Mutations in a minibinder against an SbtR-like C-terminal domain

A binder at this site had to fit a largely helical surface where aliphatic and aromatic side chains lay among histidines, hydroxyl groups and charges. Covering nonpolar groups is generally favorable, whereas taking water from polar groups costs energy unless they find new partners. The target was the transcriptional regulator SbtR-like C-terminal domain-containing protein, possibly a single domain of it, and the binder was an 88-residue minibinder.

Target sequence: MAEPAEPAVVRLRAALRTFAEIQYDSARHHGGELAALLHSGEHVDRARQRLREFVENLIAEAAQDGDLRDDVAAGELAGYCLHALTAAGTVDSHDAVHRLVAVTLAGLGTPAPPP

Starting design: MSKKVITPQELFELIIIMAAESAESKKVKRLKELILELGFFTVVEILARKGLVKYKGEPEKLPEVSEELEEEIEKLVEELLEEAEEAQ

Co-folded model of the target and the binder:
Amino acid sequence: MAEPAEPAVVRLRAALRTFAEIQYDSARHHGGELAALLHSGEHVDRARQRLREFVENLIAEAAQDGDLRDDVAAGELAGYCLHALTAAGTVDSHDAVHRLVAVTLAGLGTPAPPP
Amino acid sequence: MSKKVITPQELFELIIIMAAESAESKKVKRLKELILELGFFTVVEILARKGLVKYKGEPEKLPEVSEELEEEIEKLVEELLEEAEEAQ
Repeated sequence: MAEPAEPAVVRLRAALRTFAEIQYDSARHHGGELAALLHSGEHVDRARQRLREFVENLIAEAAQDGDLRDDVAAGELAGYCLHALTAAGTVDSHDAVHRLVAVTLAGLGTPAPPP
Repeated sequence: MSKKVITPQELFELIIIMAAESAESKKVKRLKELILELGFFTVVEILARKGLVKYKGEPEKLPEVSEELEEEIEKLVEELLEEAEEAQ
């Protein structure tokens, strides 16, 4: 019996939460080229990002599992999630970060109709 | 044994992927703990000084971090990079 892996949606939540928390932390260092690079999002080449492909694959797997919507292409959802969560750099508490992650995930899983 | 040098963006991506896929790894747990305690930019700067991260900007002022902790961060990242490269 193979070791059970966490469901794709659980792994996706961990990825998105970690992404958002680093966005939040990075905003607290308001200086330097590194901070500007991470907060702008425009310095990130999404076509070359390993992270975008990773998130896309998790979204696709979770949709196949029935845990997320399957009516929007996983690549479109991945791009949207990562752009939306750069907003974590603009909020002023960990609670607000968690709410942004929750809202983002809710958009991926609703309104997929239940059977 | 080759030494890999990465960008801050590549480190950022590695940490997020490993947090999702290797949550039970002691190395991953420890690195995440250090990032949340010290700040991602502090970790990037330490690694740049150790030659593991290439960074084109002027570094920001960093909090004081012990030499022992800096060496721990270097070792963790070297080992995680080697593990990621071997998995290819």

All structures were computed, and every outcome was a prediction from a modelled interface rather than a measurement. Each variant was made from the best design so far and compared with it, and only improvements were carried forward.

Variant 1. E13S with L36R increased predicted affinity. In the binder's first helix, Glu13 had rested against target Leu51, whereas Ser13 hydrogen-bonded to the backbone of target Ala47. In the second helix, Leu36 had only grazed target Glu21, while the longer Arg36 lay against target His94 and hydrogen-bonded to it. Binder Gln9 and Lys32 also gained hydrogen bonds, to the target's Leu37 backbone and Thr18 respectively, although binder Phe40 lost its backbone hydrogen bond with target Asp25. Better polar pairing may explain the gain, but neither mutation could be credited alone. Both were carried forward.

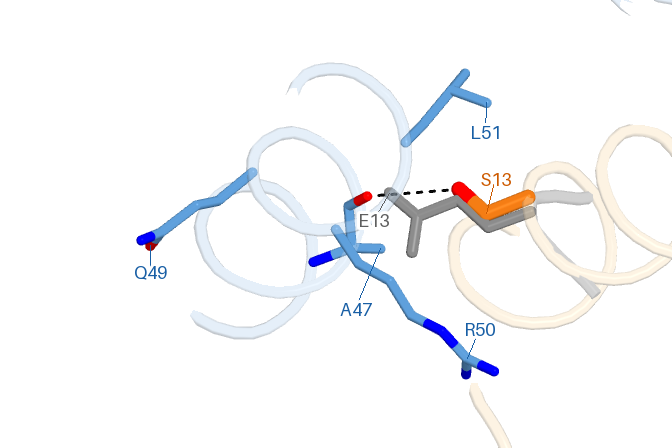
E13S is shown with the old side chain in gray, the new one in orange, and target Ala47, Gln49, Arg50 and Leu51 in blue. In every panel, a dashed line is a polar contact in that particular model; some don't hold up in repeat predictions, and the text doesn't count them.

Variant 2. L38D with F41L left predicted affinity about the same. Binder position 38, in the second helix, stayed at the fringe of target His29. In the third helix, Phe41 had touched target Ser26, Leu34, Ala35 and Leu38, while Leu41 met His30 and Glu33 and made a backbone hydrogen bond with His30. The new contacts may have offset the lost ones.

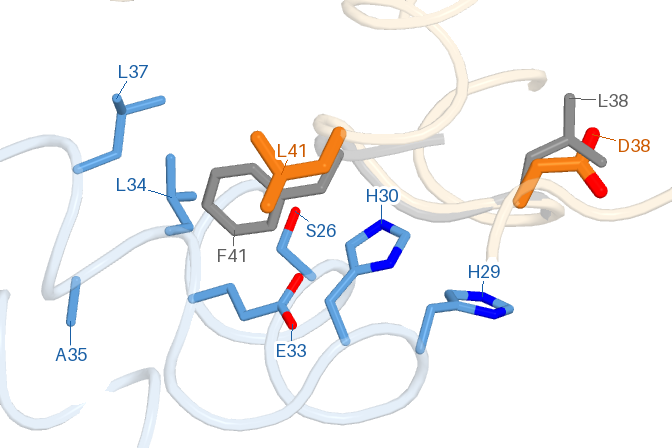
F41L and L38D are shown with target residues including Ser26, His29, His30, Glu33 and Leu34.

Variant 3. I16T was expected to reduce affinity. Ile16, in the binder's first helix, sat among target Ala15, Thr18, Phe19 and Leu51. Threonine lost the Thr18 contact and brought a hydroxyl group into nonpolar surroundings, probably a poor trade.

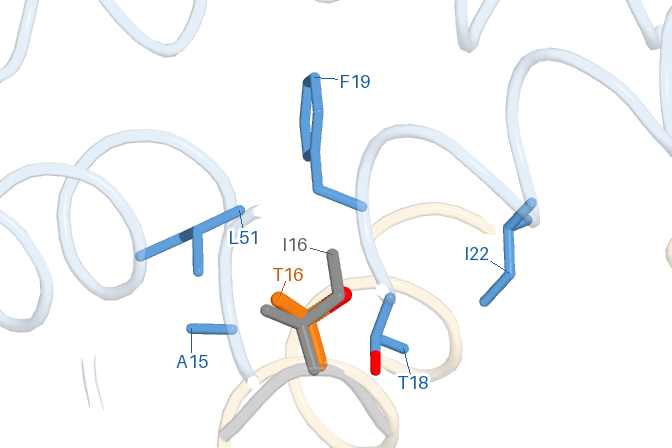
I16T is shown with target Ala15, Thr18, Phe19, Ile22 and Leu51.

Variant 4. With E37V, predicted affinity was essentially unchanged. Glu37, in the binder's second helix, had only brushed target His29, and valine made a backbone hydrogen bond with that residue. Such a bond need not depend on the side chain, and it brought no evident benefit.

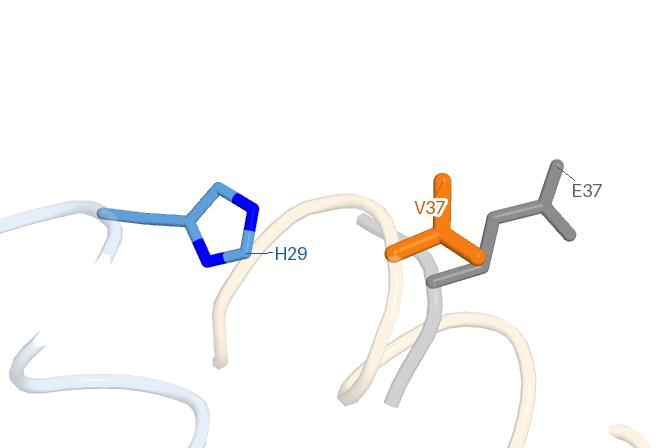
E37V is shown with target His29.

Variant 5. E24R made little difference to predicted affinity. Glu24, in a binder loop, had no lasting target contact, while arginine formed a salt bridge with target Glu6. Competition from water may have left this peripheral ion pair worth little.

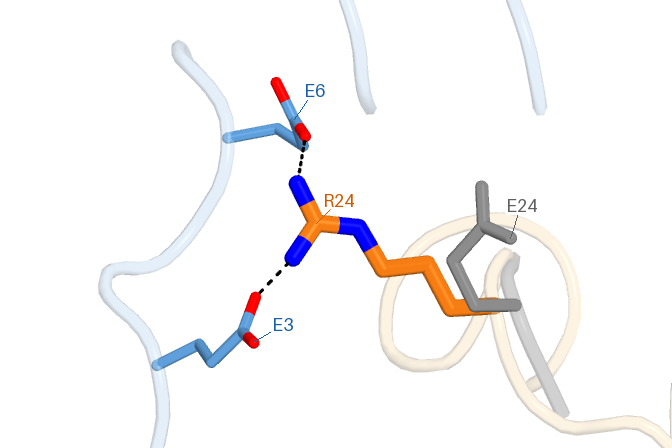
E24R is shown with target Glu3 and Glu6.

Variant 6. After E24M, predicted affinity held steady. Methionine, like glutamate, found no stable partner, and binder Ile17 lost contact with target Arg50. Acidic, basic and nonpolar residues had now fared alike at this loop position, suggesting that it contributed little.

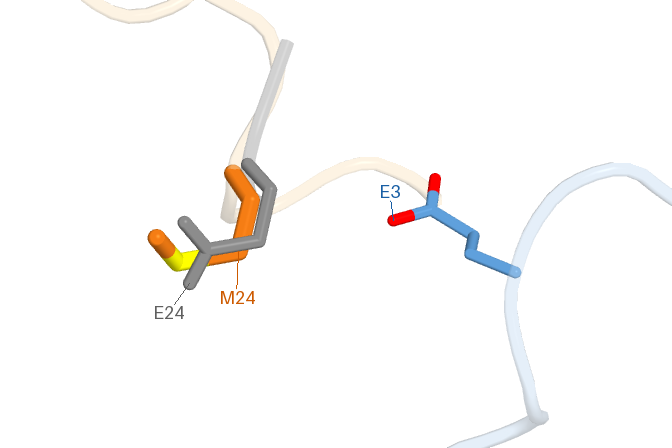
E24M is shown with target Glu3.

Variant 7. I17L was expected to leave affinity much as it was. Ile17, in the binder's first helix, had touched target Arg50 and Phe54, and leucine kept only Phe54. Binder Ile16 also lost target Thr18, which suggested that losing this contact had not been the main problem with I16T.

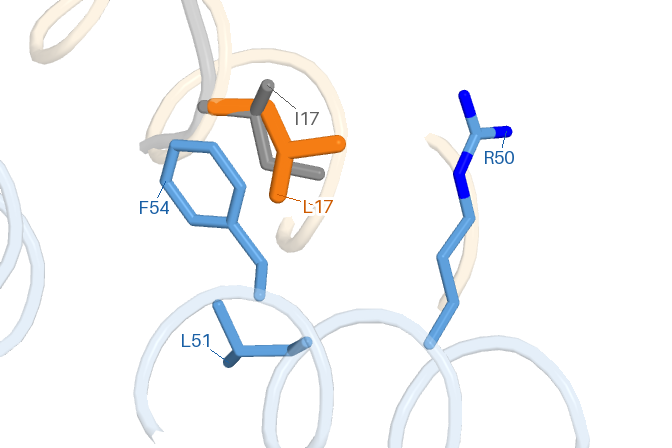
I17L is shown with target Arg50, Leu51 and Phe54.

Variant 8. E60D with E83R produced no clear change in predicted affinity. Shortening binder loop residue Glu60 removed its contact with target Leu34, and position 83, in the fourth helix, engaged the target in neither form. Elsewhere, binder Phe40 gained a backbone hydrogen bond with target His30, while binder Glu24 approached the like charge of target Glu6. These changes may have been minor or may have cancelled.

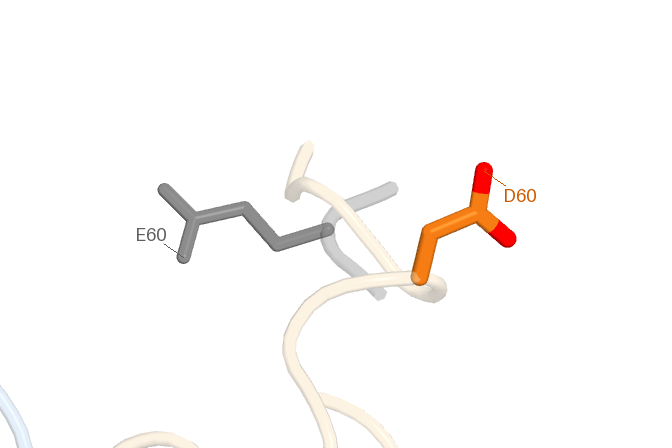
E60D is shown with the old binder laid onto the new pose and no target residue close enough to draw.

Variant 9. A20L with L38Q sharply decreased predicted affinity. Ala20, in the binder's first helix, had nestled against target Arg11, Ala15 and Phe54, while binder Leu38 had hardly reached target His29. The variant could not be placed reliably on the target, so its contacts were unknown. Crowding by the larger Leu20 was a plausible cause, though that mutation was not tested alone.

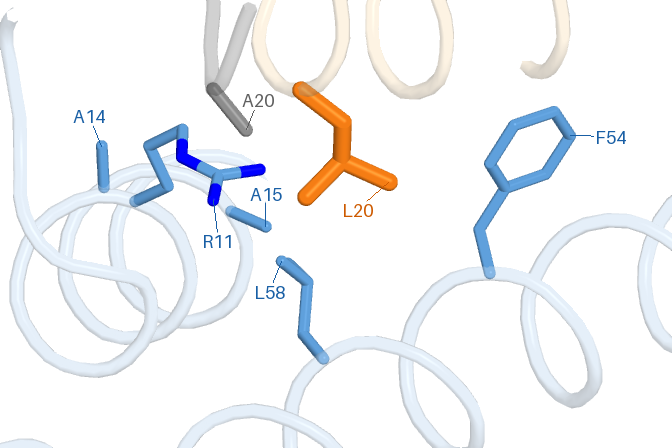
A20L is shown with target Arg11, Ala14, Ala15, Phe54 and Leu58.

Variant 10. F12V with S22D was expected to reduce affinity. Phe12, in the binder's first helix, had spanned target Phe19, Ile22 and Leu38, but valine reached only Ile22. Binder loop position 22 had no persistent contact before or after, so the lost ring was the likelier, though unproven, explanation.

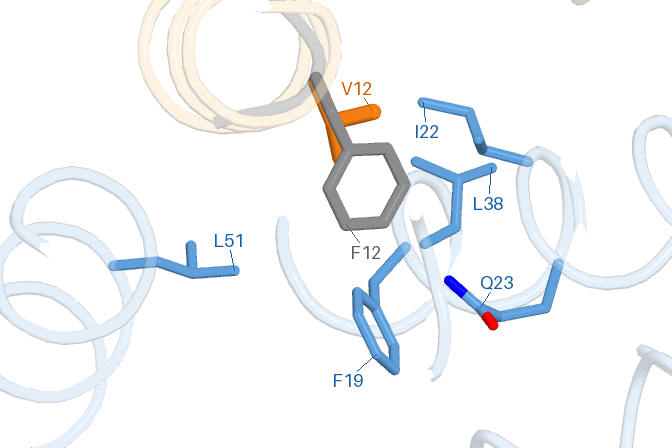
F12V is shown with target Phe19, Ile22, Gln23, Leu38 and Leu51.

Variant 11. With I15E, predicted affinity decreased greatly. Ile15, in the binder's first helix, had leaned on target Ile22, whereas glutamate only skimmed Thr18. The binder shifted, losing the hydrogen bond from its Lys32 to target Thr18 and the packing of its Arg36 against target His94. A charge was apparently hard to accommodate beside this nonpolar patch.

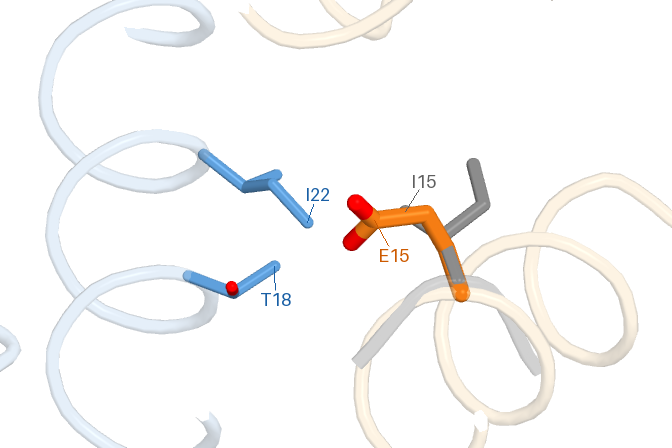
I15E is shown with target Thr18 and Ile22.

Variant 12. A20Y with K32Y was expected to reduce affinity severely. Tyrosines replaced the small Ala20, next to target Arg11, Ala15 and Phe54, and the second-helix Lys32, which had hydrogen-bonded to target Thr18. No dependable bound arrangement emerged. The result again fitted a shortage of room at binder position 20, without isolating it.

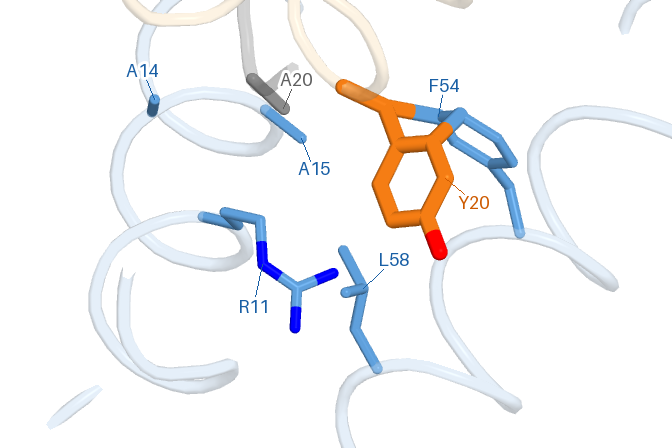
A20Y is shown with target Arg11, Ala14, Ala15, Phe54 and Leu58.

Variant 13. K32Y with E60N decreased predicted affinity. Tyr32 lay across target Thr18, Glu21 and Ile22, hydrogen-bonding to Glu21 instead of Thr18, and Asn60 gave up the loop's contact with target Leu34. Binder Arg36 stopped packing against target His94 and formed salt bridges with target Glu21 and Asp25, while binder Gln9 lost its hydrogen bond. The added contacts evidently did not compensate. Because this loss was milder than in variant 12, A20Y had probably contributed to that result.

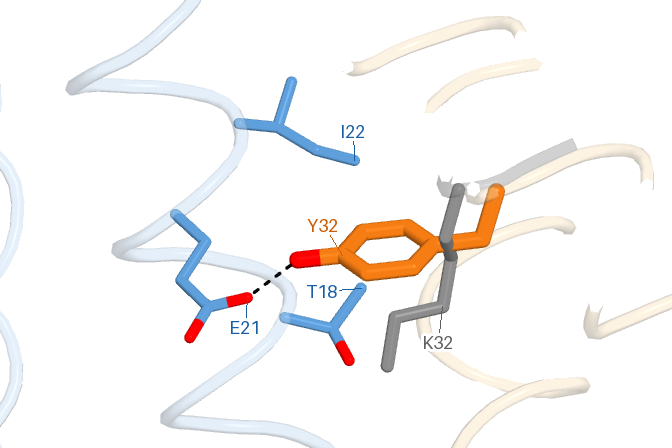
K32Y is shown with target Thr18, Glu21 and Ile22.

Variant 14. F41E was expected to enhance affinity. The phenyl ring in the binder's third helix had contacted target Ser26, Leu34, Ala35 and Leu38. Glutamate instead hydrogen-bonded to Ser26 and lay against His30 and Leu37. Binder Thr7, Pro8 and Gln9 gained contacts with target Glu42, Leu37 and Ala47 respectively, though Gln9 lost its hydrogen bond to the Leu37 backbone. A carboxylate may have suited the neighboring serine and histidine better than phenylalanine or leucine had. This variant became the best design so far.

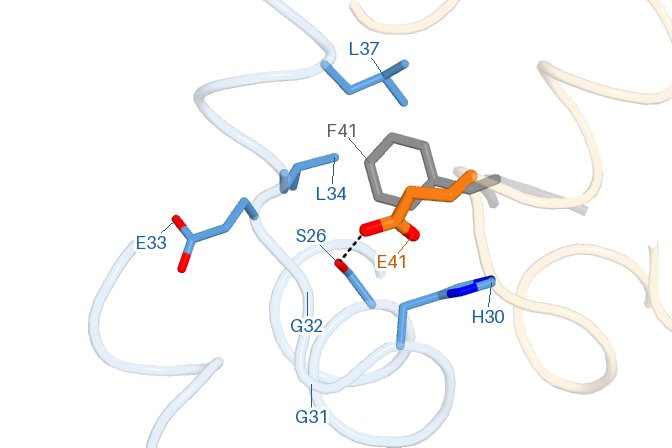
F41E is shown with target residues including Ser26, His30, Leu34 and Leu37.

Variant 15. F12N with I17L caused a large decrease in predicted affinity. Binder Phe12 had contacted target Phe19, Ile22, Leu38 and Leu51, of which asparagine retained only Ile22. Binder position 17 stayed against target Phe54. Since I17L alone had been neutral in the earlier design, the likely cause was a small polar amide replacing the ring in a hydrophobic cluster.

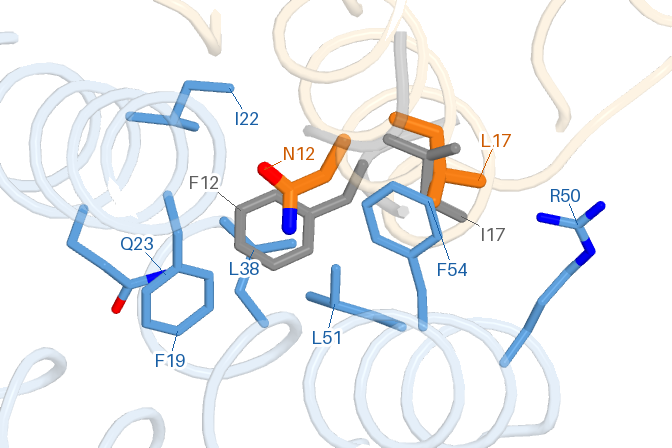
F12N and I17L are shown with target residues including Phe19, Ile22, Leu38, Leu51 and Phe54.

Variant 16. I15K was expected to reduce affinity greatly. Binder Ile15 now made only glancing contact with target Thr18 and Ile22, yet lysine left the binder without a reliable placement. Those light contacts did not explain so large an effect. As both charges had fared badly here, the position probably needed a nonpolar residue, perhaps partly for the binder's own packing.

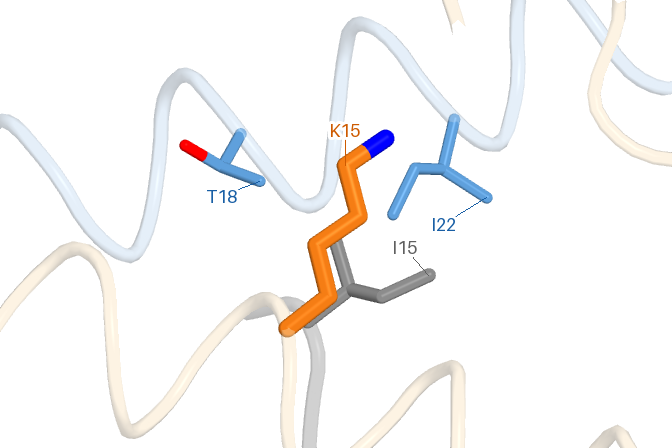
I15K is shown with target Thr18 and Ile22.

Variant 17. With F40K, predicted affinity decreased steeply. Phe40, in the binder's third helix, had been seated among target Ile22, Leu34, Leu37 and Leu38. Lysine reached only target Ser26 and Leu38, and the binder moved, losing the contacts its Thr7, Pro8 and Gln9 had gained with F41E. A flexible, charged chain was presumably a poor substitute for a ring among these aliphatic residues.

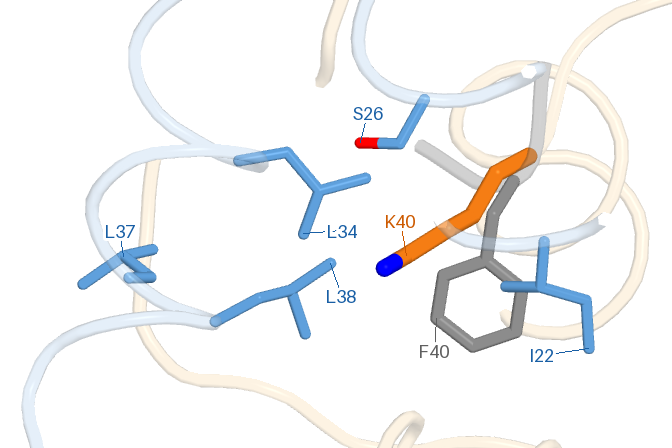
F40K is shown with target Ile22, Ser26, Leu34, Leu37 and Leu38.

Variant 18. R36K with F40L was expected to reduce affinity. Binder Arg36 had lain against target Asp25 and His94, with a hydrogen bond to His94 and a backbone hydrogen bond with His29, whereas lysine scarcely reached His94. Binder Leu40 touched target Ser26 and Leu34 but lost Ile22, Leu37 and Leu38. Keeping charge and hydrophobicity thus seemed insufficient without the original shapes, although the two effects could not be separated.

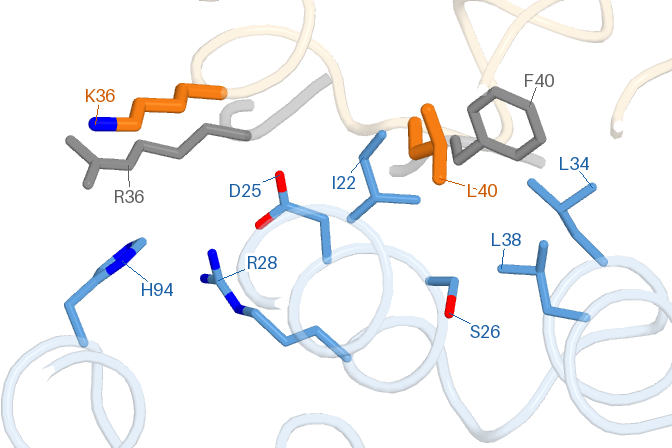
F40L and R36K are shown with target residues including Ile22, Asp25, Leu34, Leu38 and His94.

The best design overall was variant 14, which carried E13S, L36R and F41E. Its predicted affinity exceeded that of the starting design, and its interface was modelled with confidence.

Final design: MSKKVITPQELFSLIIIMAAESAESKKVKRLKELIRELGFETVVEILARKGLVKYKGEPEKLPEVSEELEEEIEKLVEELLEEAEEAQ

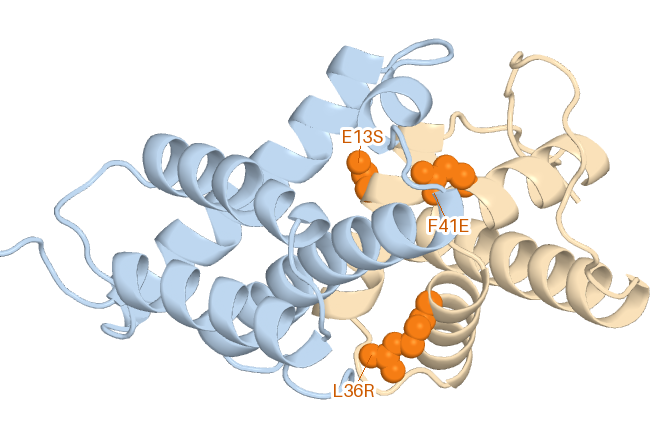
The final complex is shown with the target in pale blue, the binder in pale orange and the side chains changed by E13S, L36R and F41E as orange spheres.

The predictions favored a hydrophobic center, with aromatic rings at binder positions 12 and 40 and nonpolar residues such as isoleucine at 15 and 16, together covering target Phe19, Ile22 and the nearby leucines. Binder position 20 seemed best kept as small as alanine, though it was only tested in pairs. Around this center, they favored hydrogen-bonding side chains: binder Glu41 facing target Ser26 and, as a pair, binder Ser13 and Arg36 facing the target's Ala47 backbone and His94. Binder Lys32 was also retained beside target Thr18, while the mutations tried alone at binder positions 17, 24 and 37 mattered little. The changes to avoid, by these predictions, were a charge at 15, lysine at 40, a smaller or polar residue at 12 or 16, and probably bulk at 20.